# Reshaping a minibinder against a nucleotidyltransferase domain protein

The surface covered by this binder is a largely hydrophobic stretch of helices, bordered by loops, a strand and scattered polar side chains. It belongs to a polymerase beta nucleotidyltransferase domain-containing protein, of which the sequence below may be one domain. All structures and binding effects described here were computed, not measured.

Target sequence: MVRKNEHMFEEMNITSLGLQILTFLARNPNKQFYIREIARNIGKSVGGTHKTLKLLKEMDFVKENKSGKNLYYQINPMNPSIKNFKIFITINELTPLVNKLKEISEKIILFGSCADGEDTTESDIDLLVLTNEKEKVNKKILNTKFNRKIQAVVVNTSDLIKIKEKDKAFYQEINTGITLWNARNE

Starting binder, 70 residues: DDDDDDDDDDIRLRARRQLARRLIRQVGSIEDIMFFLLLAAAYSGEESAPEAFAELSREEFEAFLRELDQ

The binder's first helix lay along target residues F88 to K102 and the strand carrying I178. Its second helix covered target M8 to L19 and P80 to N92. Each variant was made from the running best and compared with it.

## L23→M and Y43→H

Predicted binding was improved by L23→M with Y43→H, and the variant became the running best. In the first helix, methionine settled against target N84, which leucine had only grazed. In the second, histidine kept tyrosine's hydrogen bond to target R27 and its contacts with F85, F88 and I89. It also formed a hydrogen bond to target N92, while binder R12 lost its own. A small polar ring plausibly suited this border between hydrophobic and polar surface, although either change could have supplied the gain.

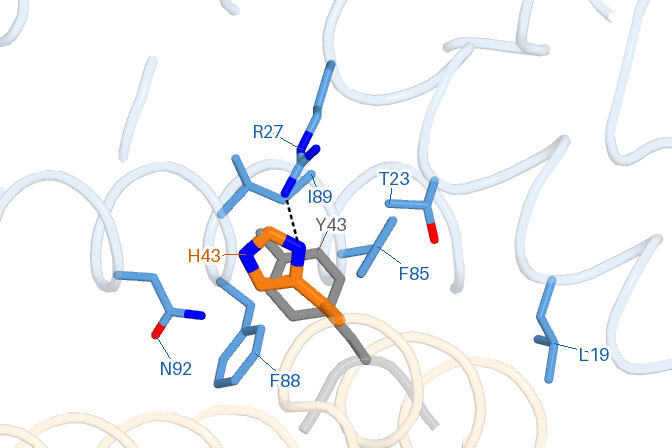
Y43→H near target R27, F85, F88, I89 and N92, with the old side chain gray, the new one orange and target residues blue. Here and below, any dashes link polar atoms that lie close in one sampled model; some don't hold up in repeat predictions, and the text doesn't count them.

## D8→M, D32→E, M34→Y and A40→S

Together, D8→M, D32→E, M34→Y and A40→S were computed to be favorable, and all were carried forward. M8 in the binder gave up aspartate's hydrogen bond to target N99 but lay across T95, P96 and N99, perhaps burying more nonpolar surface. Binder E32 preserved the contacts with target P80 and S81, and S40 stayed against target F88. Y34 retained target F9 while losing M8 and M12.

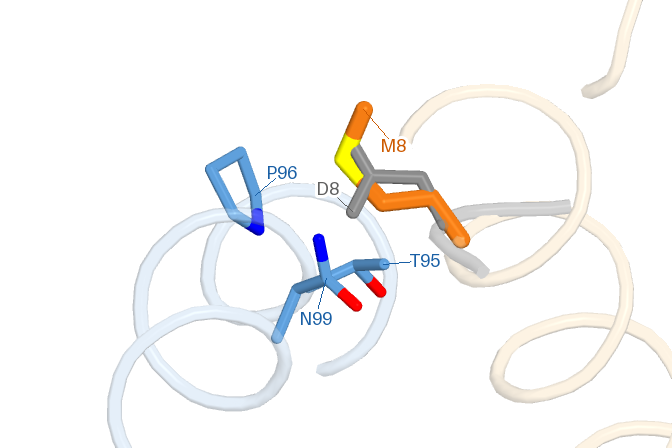
D8→M beside target T95, P96 and N99.

## A15→G, E32→Q and L39→K

Computed binding went down sharply with A15→G, E32→Q and L39→K, and the running best stood. No reliable complex was predicted, so only the old contacts offered clues. Binder L39 had rested among target L19, L22 and F85, a costly place to bury a charge. Glycine removed the methyl group facing target I91 and may also have weakened the first helix.

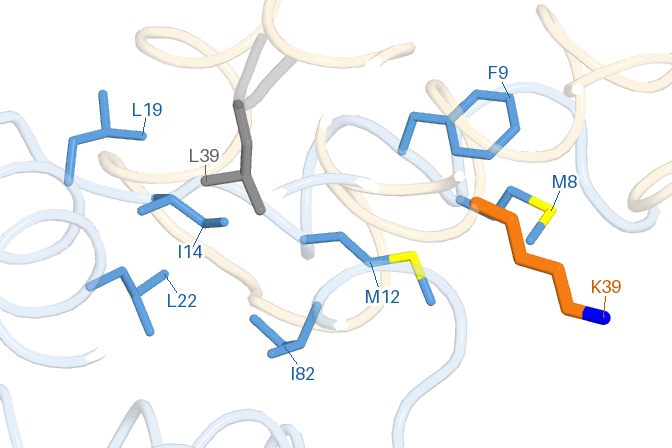
L39→K laid onto the earlier design's pose, near target M12, I14, L19 and L22.

## R12→K, R16→K and Q18→K

The lysine variant R12→K, R16→K, Q18→K was expected to hurt greatly and was discarded. Its placement was uncertain. Both arginines had touched target F88, and binder Q18 had hydrogen-bonded to the backbone of target T179. Lysine keeps arginine's charge but lacks its flat guanidinium group, so charge alone may have been insufficient.

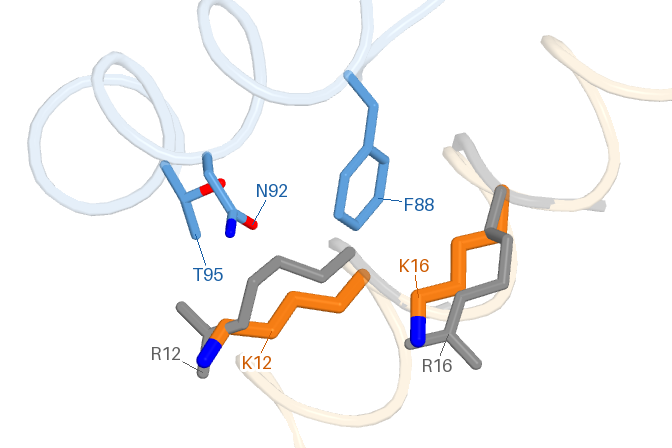
R12→K and R16→K laid onto the earlier design's pose, by target F88, N92 and T95.

## R12→Y and S57→T

With R12→Y and S57→T, predicted binding was greatly reduced, leaving the running best in place. The binder could not be positioned with confidence. Its R12 had spanned target F88, N92 and T95, whereas S57, in a loop, had only brushed target E6. The loss of arginine seemed the likelier cause.

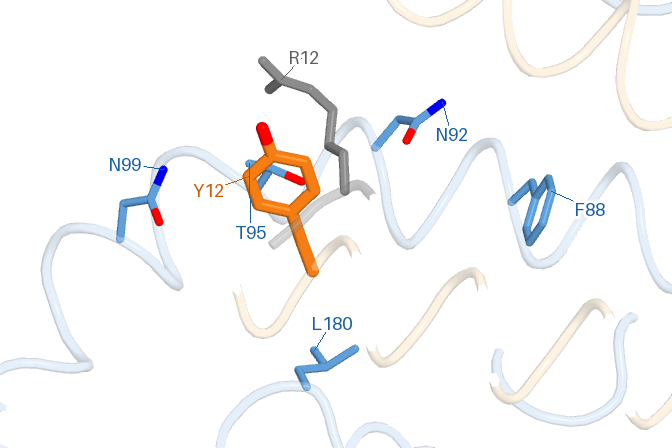
R12→Y near target F88, N92 and T95.

## R14→Y, R22→V and E32→H

The combination of R14→Y, R22→V and E32→H was computed to be highly unfavorable and was dropped. No dependable structure emerged. Binder R14 had formed a salt bridge with target E186, and R22 a hydrogen bond to the backbone of target A115. Tyrosine lacks the charge for the former and valine the donor for the latter. Histidine at 32, beside target P80 and S81, may have added to the cost.

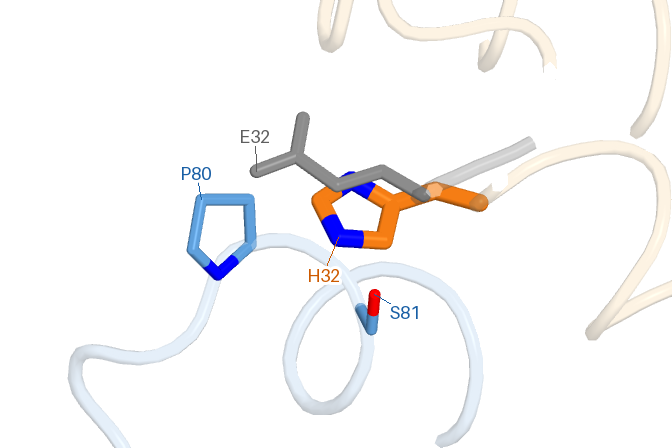
E32→H beside target P80 and S81.

## G28→S, I30→V and S57→T

Computed binding went up with G28→S, I30→V and S57→T, giving a new running best. All three sat at the fringe: S28 now brushed target P80, while V30 and T57 lightly touched target F9. Elsewhere, binder S44 came against target F88. These contacts did little to explain the gain, but the tolerance of T57 strengthened the case against R12→Y.

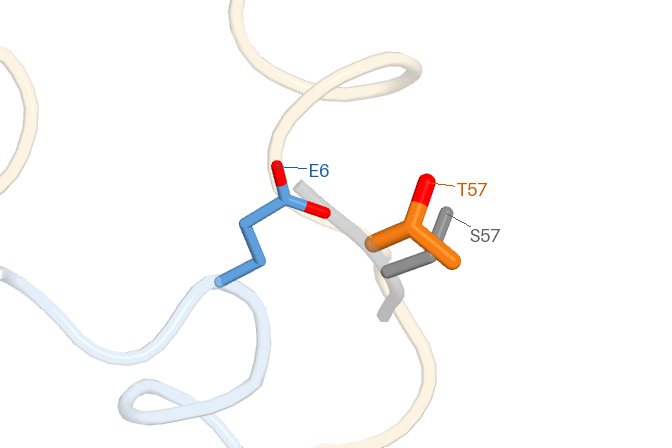
S57→T near target E6.

## E32→L, F36→V and L39→R

Predicted binding was much reduced by E32→L, F36→V and L39→R, none of which was kept. The binding arrangement became uncertain. Binder F36 had covered target N84 and F85, which valine would struggle to span. L39 had met target I14, L22 and F85, and arginine, like lysine earlier, probably suited that oily patch poorly.

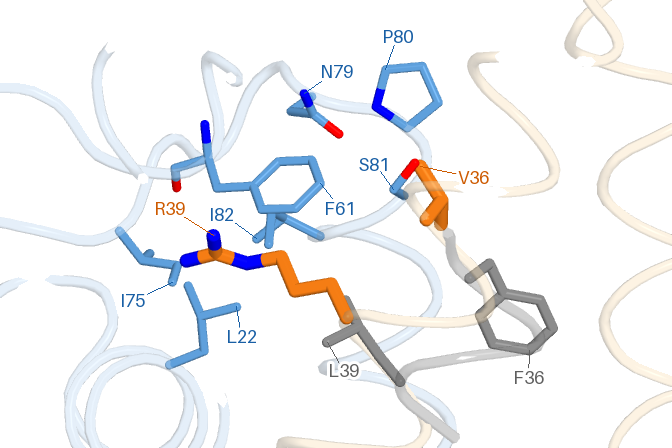
L39→R and F36→V laid onto the earlier design's pose, near target L22, F61, P80, S81 and I82.

## R12→Y and S44→A

Pairing R12→Y with S44→A sent computed binding far down, and the running best was retained. In that design, binder R12 lay against target F88 and T95 and again hydrogen-bonded to N92. Tyrosine only skimmed F88 and N92, and A44 lost serine's steady contact with target F88. A rigid ring apparently could not replace arginine's flexible reach, though the paired change clouded the inference.

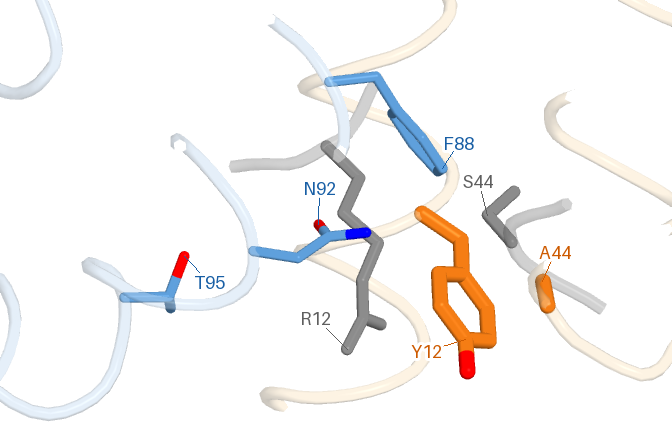
R12→Y and S44→A near target F88, N92 and T95.

## A42→R and D69→A

Predicted binding was essentially unchanged by A42→R with D69→A, so neither was adopted. Binder A42 had touched target L19, while arginine reached target I14 and hydrogen-bonded to its backbone. Position 69 made no lasting contact in either form. Binder R22 meanwhile lost contact with target I178, which may have offset the new bond.

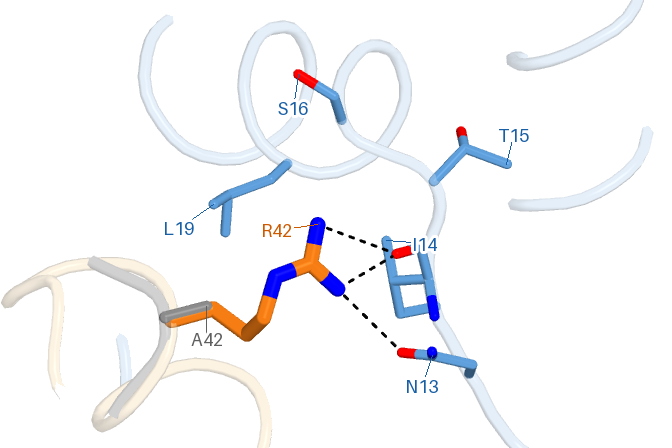
A42→R near target N13, I14 and L19.

## D7→Y, R12→W, F35→V and R58→M

The set D7→Y, R12→W, F35→V and R58→M was expected to hurt badly and was set aside. It yielded no trustworthy complex. Binder F35 had filled a hydrophobic pocket of target M12, I14, M59 and F61, where valine would probably leave a gap. The changes also removed D7's salt bridge to target K102, R12's bond to N92 and R58's contact with F9, so no single cause stood out.

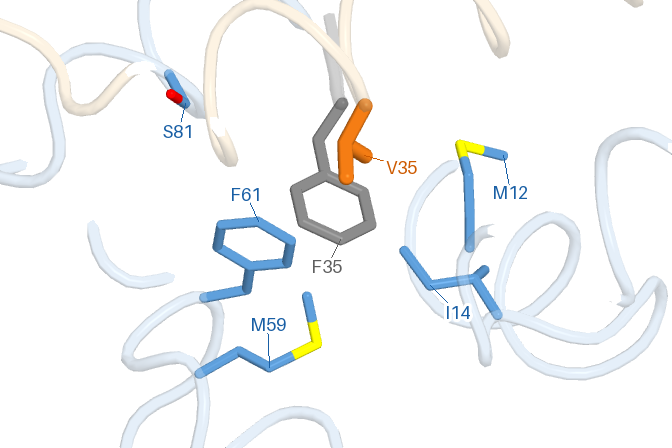
F35→V among target M12, I14, M59 and F61.

## D7→N, Q18→R and L56→F

Computed binding dropped steeply with D7→N, Q18→R and L56→F, and the running best stayed. Binder N7 still hydrogen-bonded to target K102, but without a salt bridge. R18 touched target I178 yet lost glutamine's packing and backbone hydrogen bond at T179. F56 gained a backbone-to-backbone bond with target M8, which apparently could not compensate.

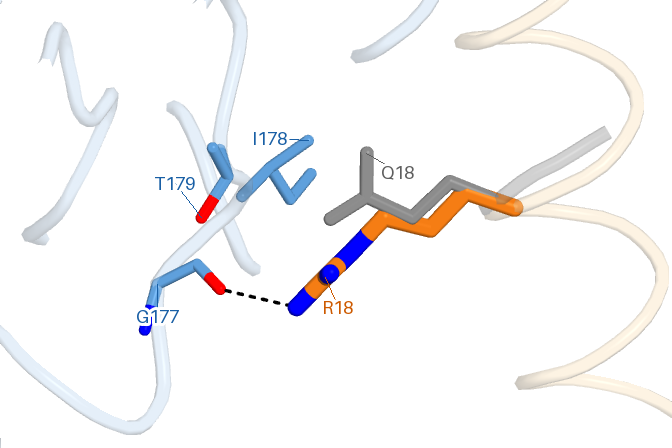
Q18→R beside target G177, I178 and T179.

## S40→I and A54→P

S40→I with A54→P proved strongly unfavorable in the computation and was not retained. Where the binder would sit was unclear. Position 40 had accommodated alanine and serine against target F88, so isoleucine may have been too bulky. Alternatively, proline may have distorted the binder's third helix, where A54 had only grazed target E10.

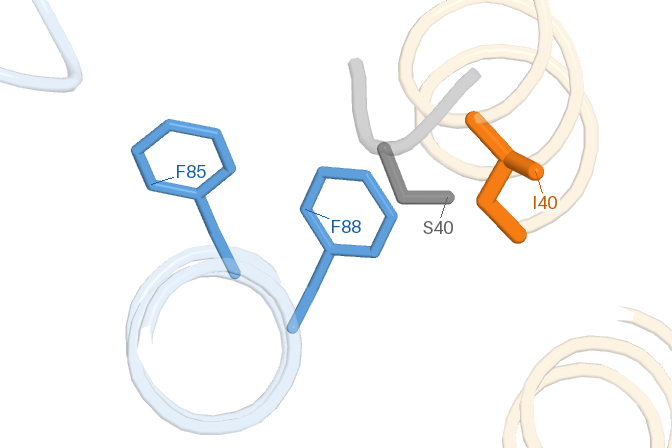
S40→I beside target F85 and F88.

## R12→L and Y34→E

A large reduction in predicted binding followed R12→L and Y34→E, so the running best was kept. No convincing complex was obtained. Leucine could not reproduce the arginine's hydrogen bond to target N92, and glutamate replaced a ring that had rested against target F9 with a charge. Either could have been responsible.

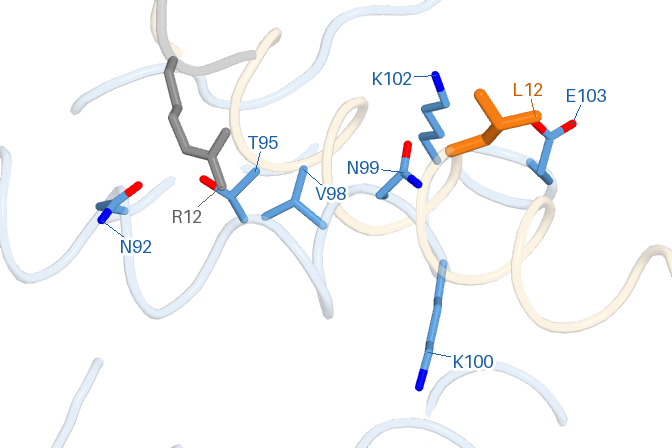
R12→L laid onto the earlier design's pose, near target N92, T95, V98 and N99.

## D4→E, Q18→N and A54→S

The changes D4→E, Q18→N and A54→S reduced predicted binding and were not carried forward. Binder positions 4 and 54 remained marginal contacts. N18 preserved the hydrogen bond to the backbone of target T179 but lost the packing against I178 and T179. Glutamine's extra methylene group may have allowed it to do both jobs.

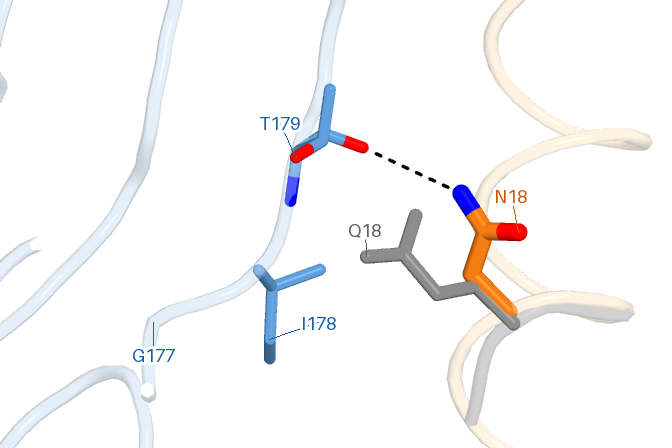
Q18→N beside target G177, I178 and T179.

## F35→W and S44→A

The pair F35→W and S44→A was expected to help, and it became the running best. Binder W35 stayed against target M12, M59 and F61 while giving up I14. Its larger ring may have filled the pocket better, although the contacts did not establish this. A44 maintained contact with target F88, and its tolerance here pointed to R12→Y as the problem in their earlier pairing.

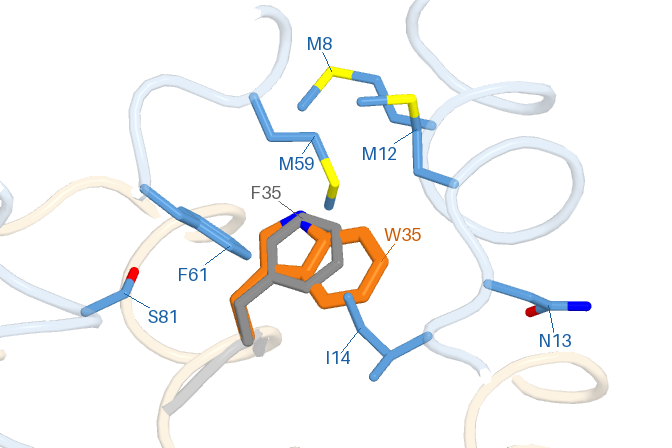
F35→W among target M12, I14, M59 and F61.

## R14→T, F36→H and L56→Y

Computed binding fell heavily with R14→T, F36→H and L56→Y, all of which were discarded. The complex could not be modelled reliably. Threonine could not form the salt bridge to target E186, and histidine offered target N84 and F85 a smaller, more polar ring. Binder L56 had made no steady contact, making the other changes likelier causes.

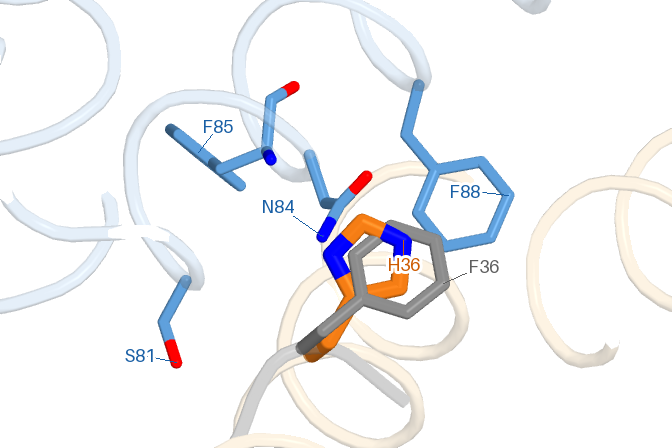
F36→H near target S81, N84, F85 and F88.

## R12→Y, A42→R and F53→L

R12→Y, A42→R and F53→L were together computed to be very unfavorable, and the running best held. The binder shifted, and none of the new side chains kept a steady target contact. Binder M8 lost target P96, and I11 lost T95 and N99. Since A42→R had been tolerated before, suspicion fell again on R12→Y, though F53→L might have disturbed the binder's own fold.

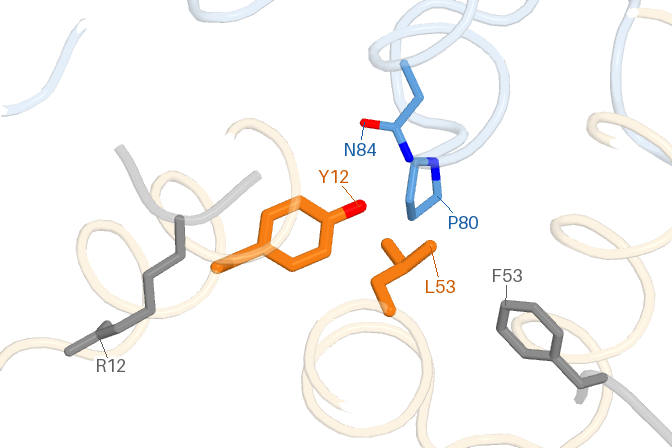
R12→Y and F53→L, with the old binder laid onto the new pose and target P80 and N84 drawn.

## The resulting design

The best design overall was the variant that introduced F35→W and S44→A. It also carried D8→M, L23→M, G28→S, I30→V, D32→E, M34→Y, A40→S, Y43→H and S57→T. Its predicted binding was greatly improved over the start, and its interface was modelled with confidence.

Final sequence: DDDDDDDMDDIRLRARRQLARRMIRQVSSVEEIYWFLLLSAAHAGEESAPEAFAELTREEFEAFLRELDQ

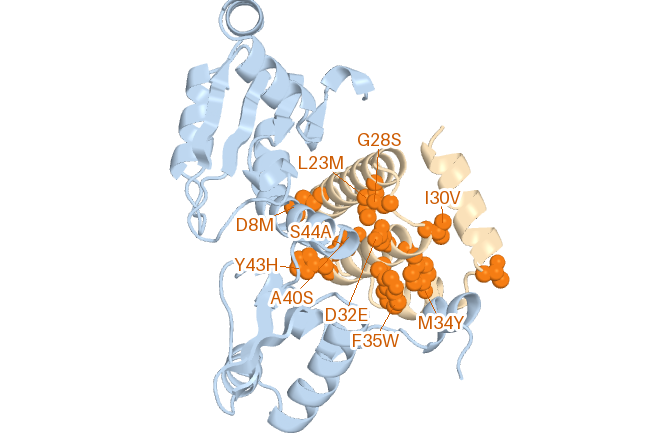
The final complex, with the target pale blue, the binder pale orange and side chains that differ from the start as orange spheres.

## What the target wants from a binder

Because changes came in groups, each preference remains an inference. On the binder's second helix, the predictions favored a large aromatic at 35 for target M12, M59 and F61, phenylalanine at 36 against N84 and F85, and leucine at 39 against I14, L22 and F85. They also favored small residues at 40 and 44 beside target F88, histidine at 43 near N92, and an acidic residue at 32 by P80 and S81.

On the first helix, the favored designs used binder M8, I11, A15, L19 and M23 for packing, with polar anchors among them: D7 to target K102, R14 to E186, Q18 to the T179 backbone and R22 to the A115 backbone. The most consistent signal concerned binder R12, which lay across target F88, N92 and T95. Every variant that replaced it had far weaker predicted binding.

The predictions argued against replacing these anchors, placing a positive charge at binder position 39, shrinking the rings at 35 and 36, or introducing glycine or proline into the helices.